# Designing a minibinder against mitochondrial thioredoxin-2

A tryptophan lying just ahead of the Cys-Gly-Pro-Cys motif is the most distinctive residue of this site on mitochondrial thioredoxin-2 from Schizosaccharomyces. The binder is a minibinder of 81 residues. All structures and binding outcomes here are computed, and none is measured.

Target sequence: MRGFIANSLKPHMRSFALRRSFTSSRILRKVNAVESFGDYNTRISADKVTVVDFYADWCGPCKYLKPFLEKLSEQNQKASFIAVNADKFSDIAQKNGVYALPTMVLFRKGQELDRIVGADVKTLSSLLAKYQE

Starting binder: QPPNYYVKIPYLEVDGKPYPLPIYSEEEPDESKKEDAREAVKVFLERTNGSEEAIKKLKEFVEKLPPKVREWYKEALKELQ

This is the structural model for those sequences.
């Protein structure tokens, strides 16, 4: 199934042009997957609203939620959006009392502001408006 | 409008570590949820390397499930171990 692979065209030209031209969008509009417990703690401790999406790859409603979270991250650039894989970081998920997926938790300065159980993007949008003032 | 769906994830402790076990609702079409339950057992066993403790913990927990859902998980366990 090796069709067309244009090495000089695909990995190098497209990647370079897209990343260099839109550096600000890379920084501002991304739901970032957590890589470690320390990374998680650093991100939720920031002096800004941080939306944490607890998810798993097998979770259907989590997959449905993901593109909407990306859109909200573009619309709420003063907030930080991160994702925690509950299979990989089951200890983080359990410690945070996450017993259903998806669960979205809003933090500021390490303090939980609110949480949403389920793919309820309408409620998330309302909470973001509430807390970003 | 996205639905307000979620999947419950109780944790089973194996060798001092929590492993989520997704539990699917019996209120939806049975065949779709039966396959999801089978996948949940498969992933749990993969994550725990199919250890004797993991299988024991899973069997004990499955007995707590509502009868119809319990049978989905019991069948998956029989097929996958």
């Amino acid at each position: 199934m090796r069709g067309f692979i244009a090495n000089s065209l695909k990995p190098h030209m497209r990647s370079f042009a897209l990343r260099r031209s839109f550096t600000s969008s890379r920084i501002l509009r991304k739901v970032n997957a957590v890589e470690s417990f320390g990374d998680y703690n650093t991100r939720i401790s920031a002096d800004k609203v941080t939306v944490v999406d607890f998810y798993a790859d097998w979770c259907g409603p989590c997959k449905y939620l993901k593109p909407f979270l990306e859109k909200l991250s573009e619309q709420n650039q003063k907030a930080s959006f991160i994702a925690v894989n509950a299979d990989k970081f089951s200890d983080i998920a359990q410690k945070n009392g996450v017993y259903a997926l998806p669960t979205m938790v809003l933090f500021r300065k390490g303090q939980e502001l609110d949480r949403i159980v389920g793919a309820d993007v309408k409620t998330l949008s309302s909470l973001l408006a509430k807390y970003q003032e | 409008q996205p639905p307000n769906y979620y999947v419950k994830i109780p944790y089973l402790e194996v060798d001092g570590k929590p492993y989520p076990l997704p539990i699917y609702s019996e209120e939806e079409p049975d065949e779709s949820k039966k396959e999801d339950a089978r996948e949940a057992v498969k992933v749990f066993l993969e994550r725990t390397n199919g250890s004797e403790e993991a299988i024991k913990k899973l069997k004990e927990f499955v007995e707590k499930l509502p009868p119809k859902v319990r049978e989905w998980y019991k069948e998956a366990l029989k097929e996958l171990q």

Each variant is made from, and compared with, the best design so far, called the parent sequence.

## The contacts with target Trp58 and Asp87

Problem. Binder Pro22 sits in a loop and rests against target Trp58. What follows from changing proline 22 to valine?

Solution. The mutation is predicted to destabilize the complex strongly, and the parent sequence stays. The variant has no reliable bound pose. Valine is also nonpolar, so the likely loss is proline's ring, which both restrains the backbone and fits well against aromatic side chains.

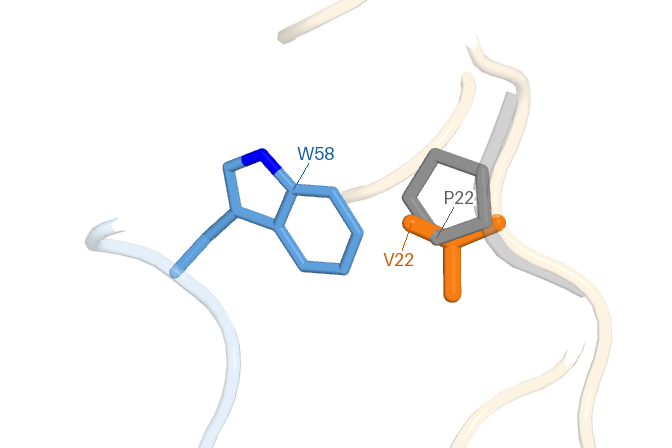
Proline 22 to valine beside target Trp58, with the old side chain gray, the new one orange and the target blue. The close-ups each come from a single predicted structure, whose polar contacts are dashed; the text follows the consensus of the predictions, so the two can differ.

Problem. Binder Arg47, in the first helix, lies against target Asp87 and forms a salt bridge with it. How does arginine 47 to proline fare?

Solution. Strong destabilization is predicted, and the mutation is dropped. The binder cannot be placed with confidence. Proline removes the positive charge and lacks the backbone NH that a helix uses, so it may disturb the fold as well as the contact.

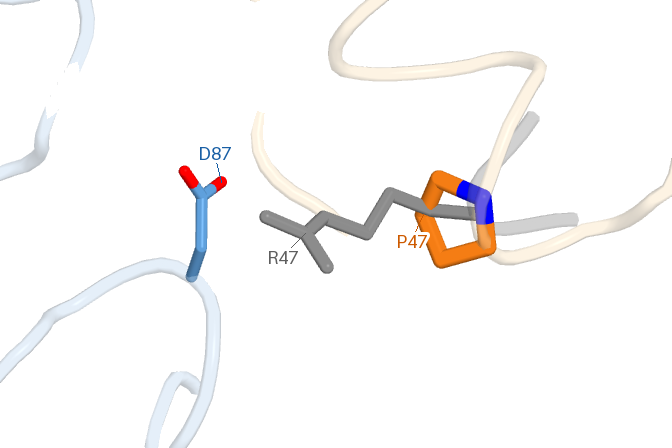
Arginine 47 to proline near target Asp87, with the variant laid onto the earlier pose.

## The amino-terminal segment

Problem. One variant combines glutamine 1 to leucine, valine 7 to serine and tyrosine 11 to phenylalanine. In the binder's opening loop, Gln1 has no lasting target contact, while Val7 touches target Trp58 and Pro61 and pairs backbones with Leu101. Binder Tyr11, in the first strand, meets target Ala93, Gln94, Val98 and Tyr99 and hydrogen bonds to the Val98 backbone. What is the combined effect?

Solution. The combination is predicted to destabilize the complex greatly and is discarded. No dependable pose emerges. Serine gives up nonpolar surface and phenylalanine lacks a hydroxyl for hydrogen bonding. Either could matter, but this variant cannot separate the three mutations.

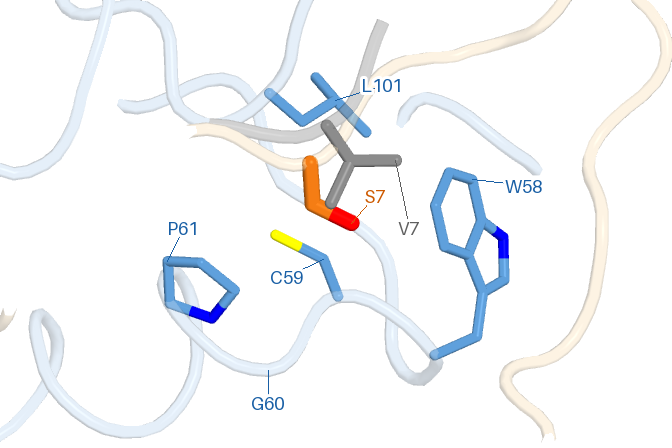
Valine 7 to serine with target Trp58, Cys59, Gly60, Pro61 and Leu101.

Problem. Binder Pro3, in the same loop, leans on target Tyr64. What does proline 3 to aspartate do?

Solution. Predicted stability is about the same, so the parent sequence remains. Aspartate makes no persistent target contact, which suggests that the contact with Tyr64 contributes little.

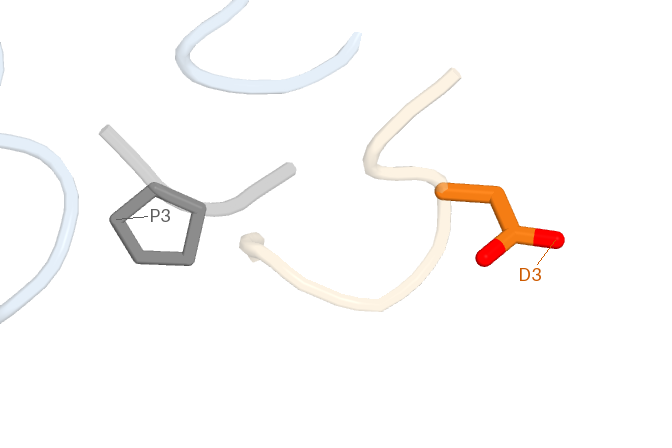
Proline 3 to aspartate, with the old binder laid onto the new pose.

## The binder's helices and the surroundings of Trp58

Problem. Binder Phe61 belongs to the second helix and has no regular contact with the target. What is expected of phenylalanine 61 to leucine?

Solution. The mutation is predicted to stabilize the complex and joins the parent sequence. Leu61 also stays off the target, but contacts shift elsewhere. Binder Asp36 and Ala40 now meet target Trp58, and Asp36 hydrogen bonds to the backbone of target Gly60. Binder Val7 leaves Trp58, and Arg47 loses its salt bridge to target Asp87. The smaller side chain may let the first helix settle differently against the site.

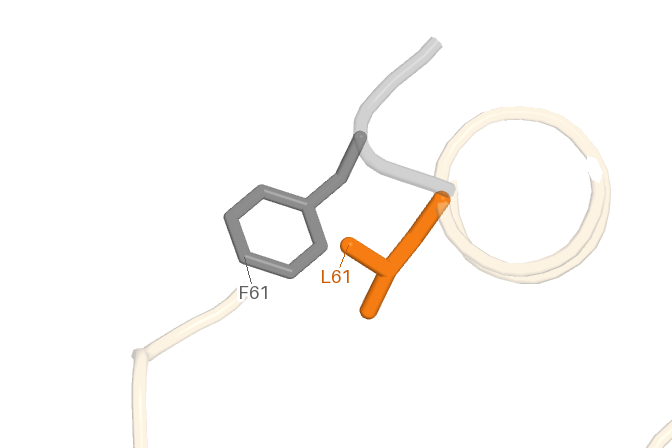
Phenylalanine 61 to leucine in the binder.

Problem. Binder Ala40, in the first helix, now touches target Trp58. How does the complex respond to alanine 40 to leucine?

Solution. It is predicted to be far less stable, and alanine stays. No convincing bound arrangement is found. The helix probably passes too close to the indole ring to accommodate a larger, branched side chain.

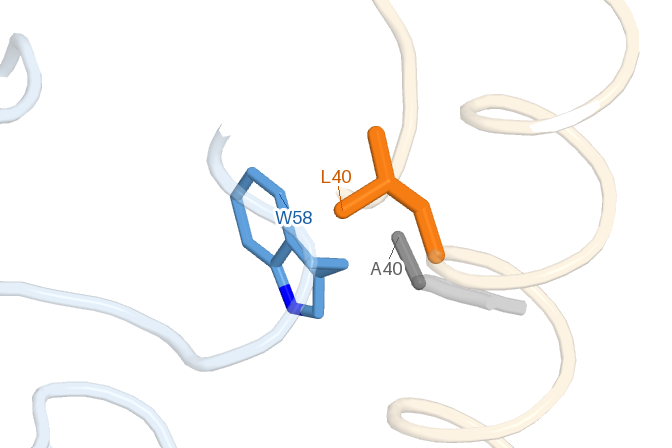
Alanine 40 to leucine beside target Trp58, with the variant laid onto the earlier pose.

Problem. Binder Pro22 still rests on target Trp58. What happens with proline 22 to aspartate?

Solution. The prediction is a large destabilization, so proline is retained. The variant's pose is uncertain. A charge beside the indole may be costly, but valine also fares badly, so loss of the proline ring is the simpler shared explanation.

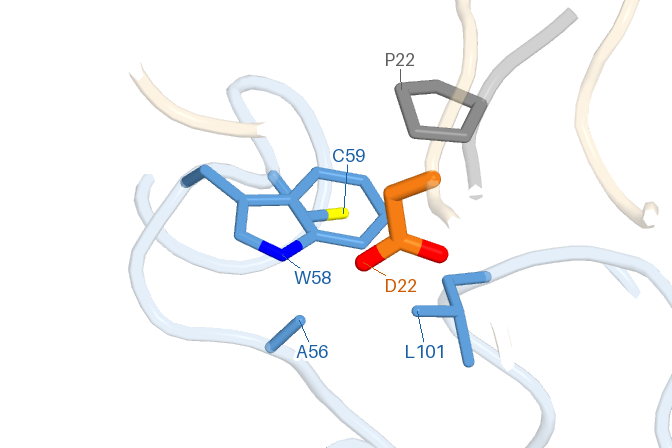
Proline 22 to aspartate, laid onto the earlier pose, with target Ala56, Trp58, Cys59 and Leu101.

## The target backbone at Ala119 and Gly60

Problem. Binder Tyr5, a loop residue, lies against target Ala119 and makes a backbone-to-backbone hydrogen bond with it. What comes of tyrosine 5 to arginine?

Solution. Arginine is predicted to stabilize the complex and is carried forward. The backbone bond persists, while the packing against Ala119 disappears, as does the contact of binder Ile9 with target Trp58. These contacts do not explain the gain.

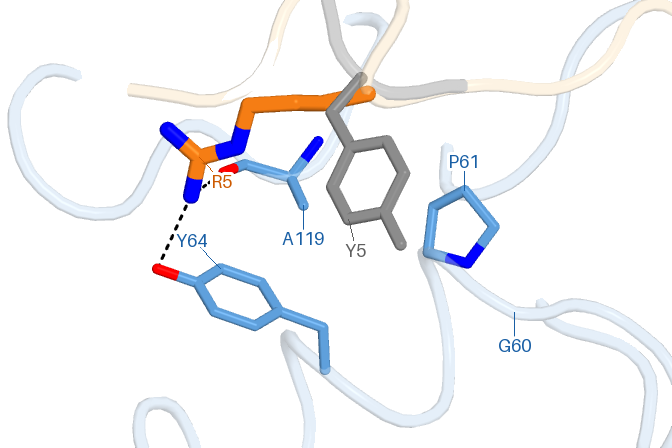
Tyrosine 5 to arginine with target Gly60, Pro61, Tyr64 and Ala119.

Problem. From the first helix, binder Asp36 touches target Trp58 and hydrogen bonds to the Gly60 backbone. What is the effect of aspartate 36 to asparagine?

Solution. This variant is predicted to destabilize the complex strongly and is set aside. Asn36 holds no steady contact. Binder Ala40 leaves target Trp58, and binder Pro20 and Val43 leave target Asp87. Meanwhile binder Val7 and Ile9 return to Trp58, and the Arg47 salt bridge reforms. A carboxylate accepts a hydrogen bond from a backbone NH more strongly than a neutral amide does, so it may be what anchors the helix.

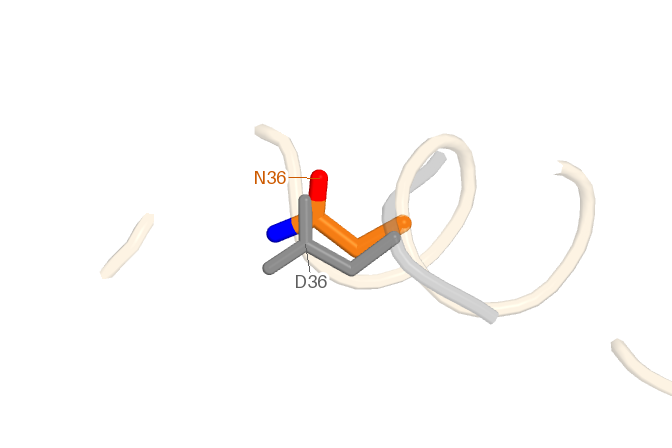
Aspartate 36 to asparagine, with the old binder laid onto the new pose.

Problem. Binder Arg5 pairs its backbone with that of target Ala119. How does arginine 5 to glycine compare?

Solution. Predicted stability is essentially unchanged, and the parent sequence keeps arginine. Glycine makes the same hydrogen bond, consistent with an interaction that needs no side chain.

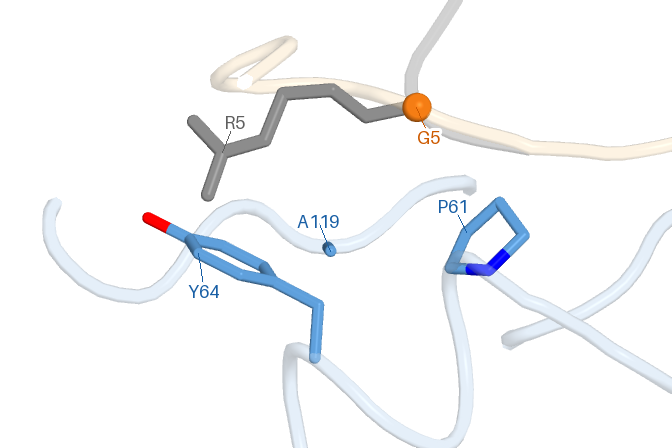
Arginine 5 to glycine with target Pro61, Tyr64 and Ala119.

## The target loops bearing Trp58 and Tyr99

Problem. The methyl group of binder Ala40 lies by target Trp58. What does alanine 40 to methionine bring?

Solution. Methionine is predicted to destabilize the complex severely and is not kept. The binder finds no well-defined placement. Since flexible methionine fares like branched leucine, size is the probable obstacle.

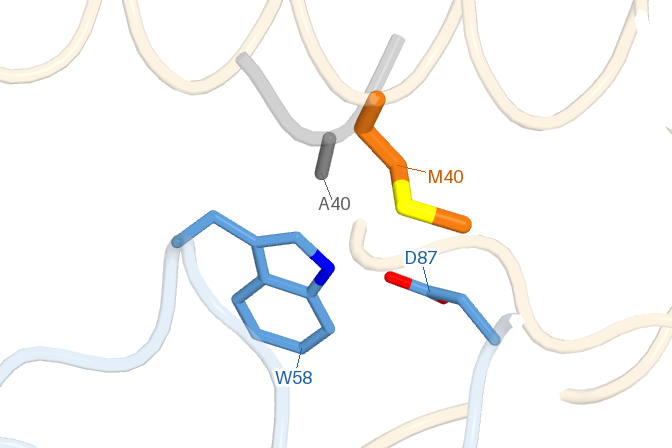
Alanine 40 to methionine with target Trp58 and Asp87.

Problem. Binder Lys8, in the opening loop, only grazes target Tyr99 and Ala100. What results from lysine 8 to proline?

Solution. The mutation is predicted to destabilize the complex, so lysine remains. Proline brushes the same residues, and binder Ile9 regains target Trp58, leaving no obvious cause among the contacts. Because binder Val7 and Ile9 both pair with the target backbone, proline may strain the extended stretch between them.

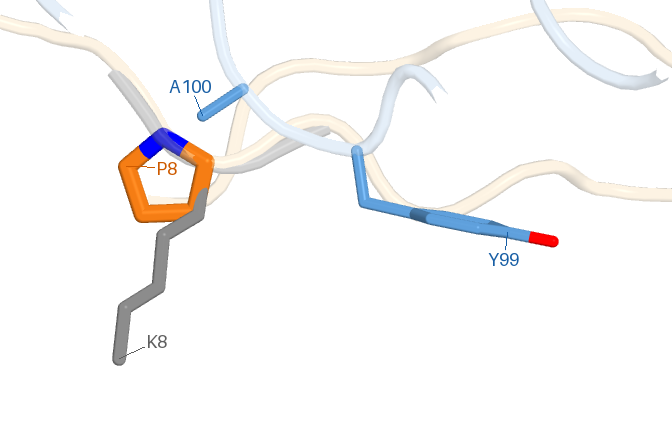
Lysine 8 to proline with target Tyr99 and Ala100.

Problem. A variant combines arginine 5 to glycine, serine 25 to glutamate and aspartate 36 to glutamate. Binder Arg5 bonds to the backbone of target Ala119, and binder Ser25 sits in a loop with no steady target contact. Binder Asp36 engages target Trp58 and Gly60. How does this set fare?

Solution. Together the mutations are predicted to stabilize the complex, and all three enter the parent sequence. Gly5 keeps its backbone bond, and Glu25 stays off the target. Glu36 preserves the aspartate's contacts and also reaches target Cys59. Its extra length might help, as might the more negative overall charge, but no single mutation can take the credit.

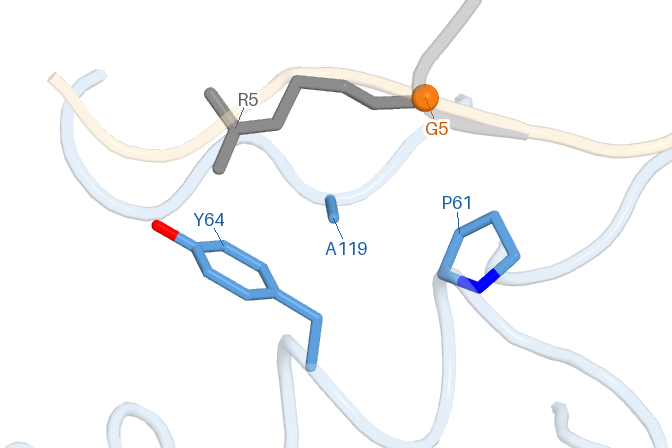
Arginine 5 to glycine, one of the combined mutations, with target Pro61, Tyr64 and Ala119.

## The first helix against Trp58, Cys59 and Gly60

Problem. Binder Ala40 remains in contact with target Trp58. What about alanine 40 to glycine?

Solution. The complex is predicted to be about as stable as before, and alanine is retained. Gly40 scarcely reaches Trp58, but binder Ile9 and Glu39 now touch it and may compensate. Set beside leucine and methionine, this suggests that being small is the main requirement here.

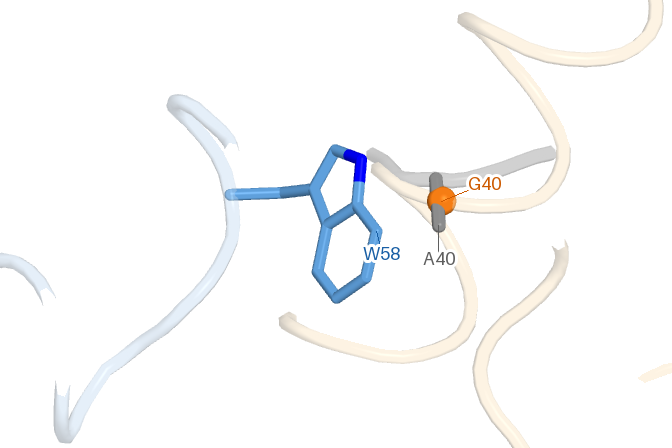
Alanine 40 to glycine beside target Trp58.

Problem. Binder Glu36 touches target Trp58 and Cys59 and bonds to the Gly60 backbone. What does glutamate 36 to aspartate do on its own?

Solution. The prediction hardly moves, so glutamate stays. Aspartate gives up Cys59 but keeps Trp58 and the hydrogen bond. Either acid seems to serve, making the Cys59 contact an unlikely sole cause of the earlier combined gain.

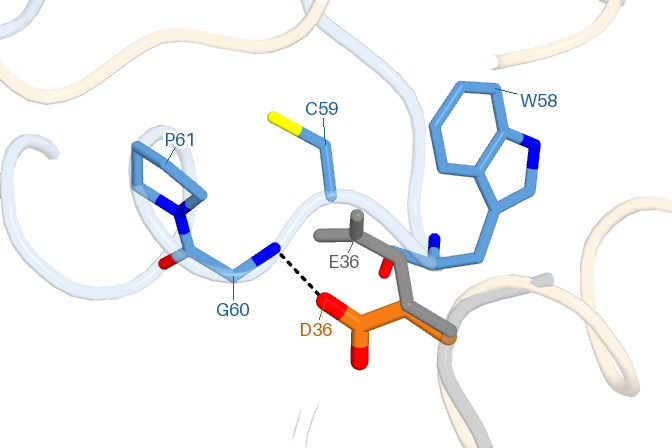
Glutamate 36 to aspartate with target Trp58, Cys59, Gly60 and Pro61.

Problem. Starting from those same contacts with target Trp58, Cys59 and Gly60, how does glutamate 36 to tyrosine fare?

Solution. A large destabilization is predicted, and the variant is dropped. Tyrosine only skims Trp58 and makes no bond to Gly60. Binder Ile9 gains Trp58, and Arg47 gains a salt bridge to target Asp87 and a hydrogen bond to its backbone. However, binder Val7 and Pro18 lose packing with target Leu101 and Ser90, respectively, and binder Tyr11 loses a bond to the target Gln94 backbone. As with asparagine, removing the carboxylate appears to shift the whole interface.

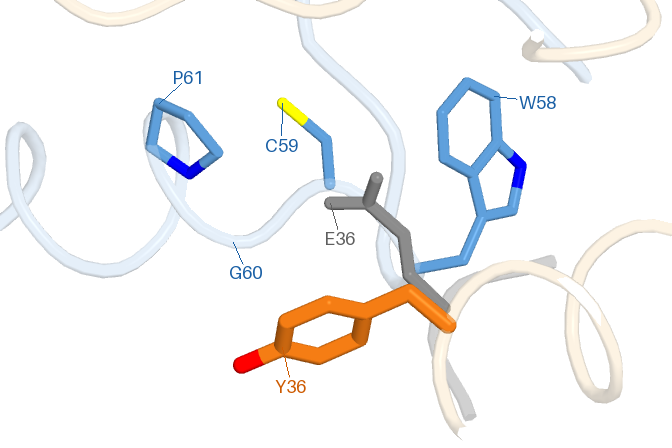
Glutamate 36 to tyrosine with target Trp58, Cys59, Gly60 and Pro61.

## The opening loop and first strand

Problem. Binder Pro3 lies against target Tyr64. What is the result of proline 3 to glutamine?

Solution. No appreciable change in stability is predicted, and proline stays. Glutamine maintains the Tyr64 contact. Aspartate loses it at no evident cost, so this position looks permissive.

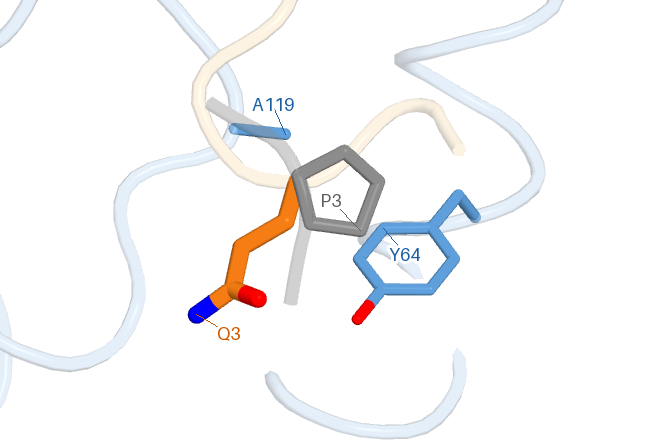
Proline 3 to glutamine with target Tyr64 and Ala119.

Problem. Binder Tyr11 nestles among target Ala93, Gln94, Val98 and Tyr99, hydrogen bonding to the backbones of Gln94 and Val98. What follows from tyrosine 11 to glutamate?

Solution. Glutamate is predicted to destabilize the complex greatly and is rejected. Only a glancing contact with Tyr99 remains. It probably cannot fill the space of the ring, and its carboxylate cannot donate a hydrogen bond to a backbone carbonyl as the hydroxyl can.

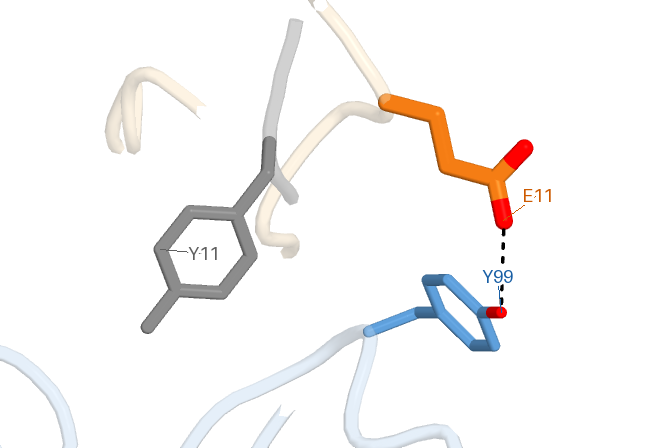
Tyrosine 11 to glutamate near target Tyr99, with the old binder laid onto the new pose.

Problem. A variant carries proline 10 to lysine in a loop, alanine 37 to valine in the first helix and valine 62 to alanine in the second. None of these binder residues has a lasting target contact. What happens?

Solution. Predicted stability stays roughly level, and the parent sequence is kept. The new residues also remain off the target. Binder Val7, Pro20 and Glu39 gain packing with target Pro61, Ala86 and Trp58, respectively, while binder Val7, Ile9 and Glu36 lose it with target Leu101, Ala100 and Trp58. These exchanges may cancel out.

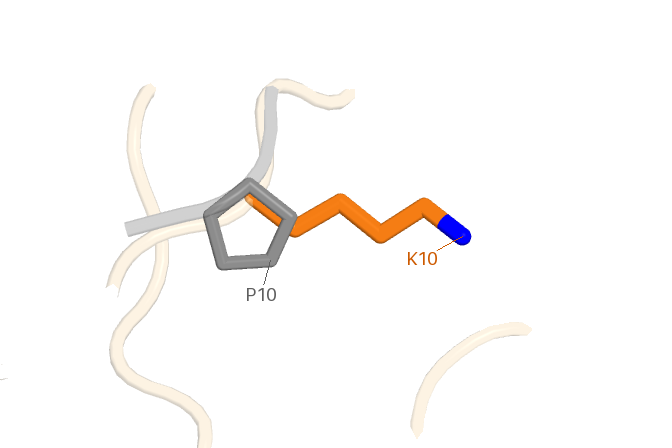
Proline 10 to lysine in the binder.

## The interface as a whole

The best design carries tyrosine 5 to glycine, serine 25 to glutamate, aspartate 36 to glutamate and phenylalanine 61 to leucine. It is predicted to form a far more stable complex than the starting binder, with a confidently modelled interface.

Final binder: QPPNGYVKIPYLEVDGKPYPLPIYEEEEPDESKKEEAREAVKVFLERTNGSEEAIKKLKELVEKLPPKVREWYKEALKELQ

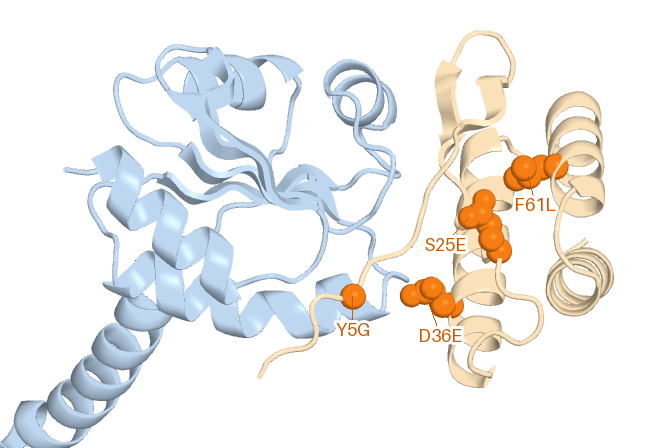
The final complex, with the target pale blue, the binder pale orange and side chains that differ from the start as orange spheres.

Around target Trp58, the predictions favor proline at binder position 22, alanine or glycine at 40, and an acid at 36 that can hydrogen bond to the target Gly60 backbone. They also favor leucine over phenylalanine at binder position 61, apparently through an indirect effect. Binder Pro20, Val43 and Arg47 cover target Asp87, where a salt bridge seems dispensable.

Along the rest of the site, they favor an extended segment in which binder positions 5, 7 and 9 pair with the backbones of target Ala119, Leu101 and Tyr99. The best design keeps nonpolar side chains at 7 and 9 and sets binder Pro18 against target Ser90, Asp91 and Gln94. Binder Tyr11 supplies both a ring and a hydroxyl beside target Gln94 and Val98, whereas positions 3 and 5 accept quite different side chains.

The predictions argue against bulk at binder position 40, loss of the acid at 36, replacement of Pro22 or Tyr11, and a new proline at 8 or 47.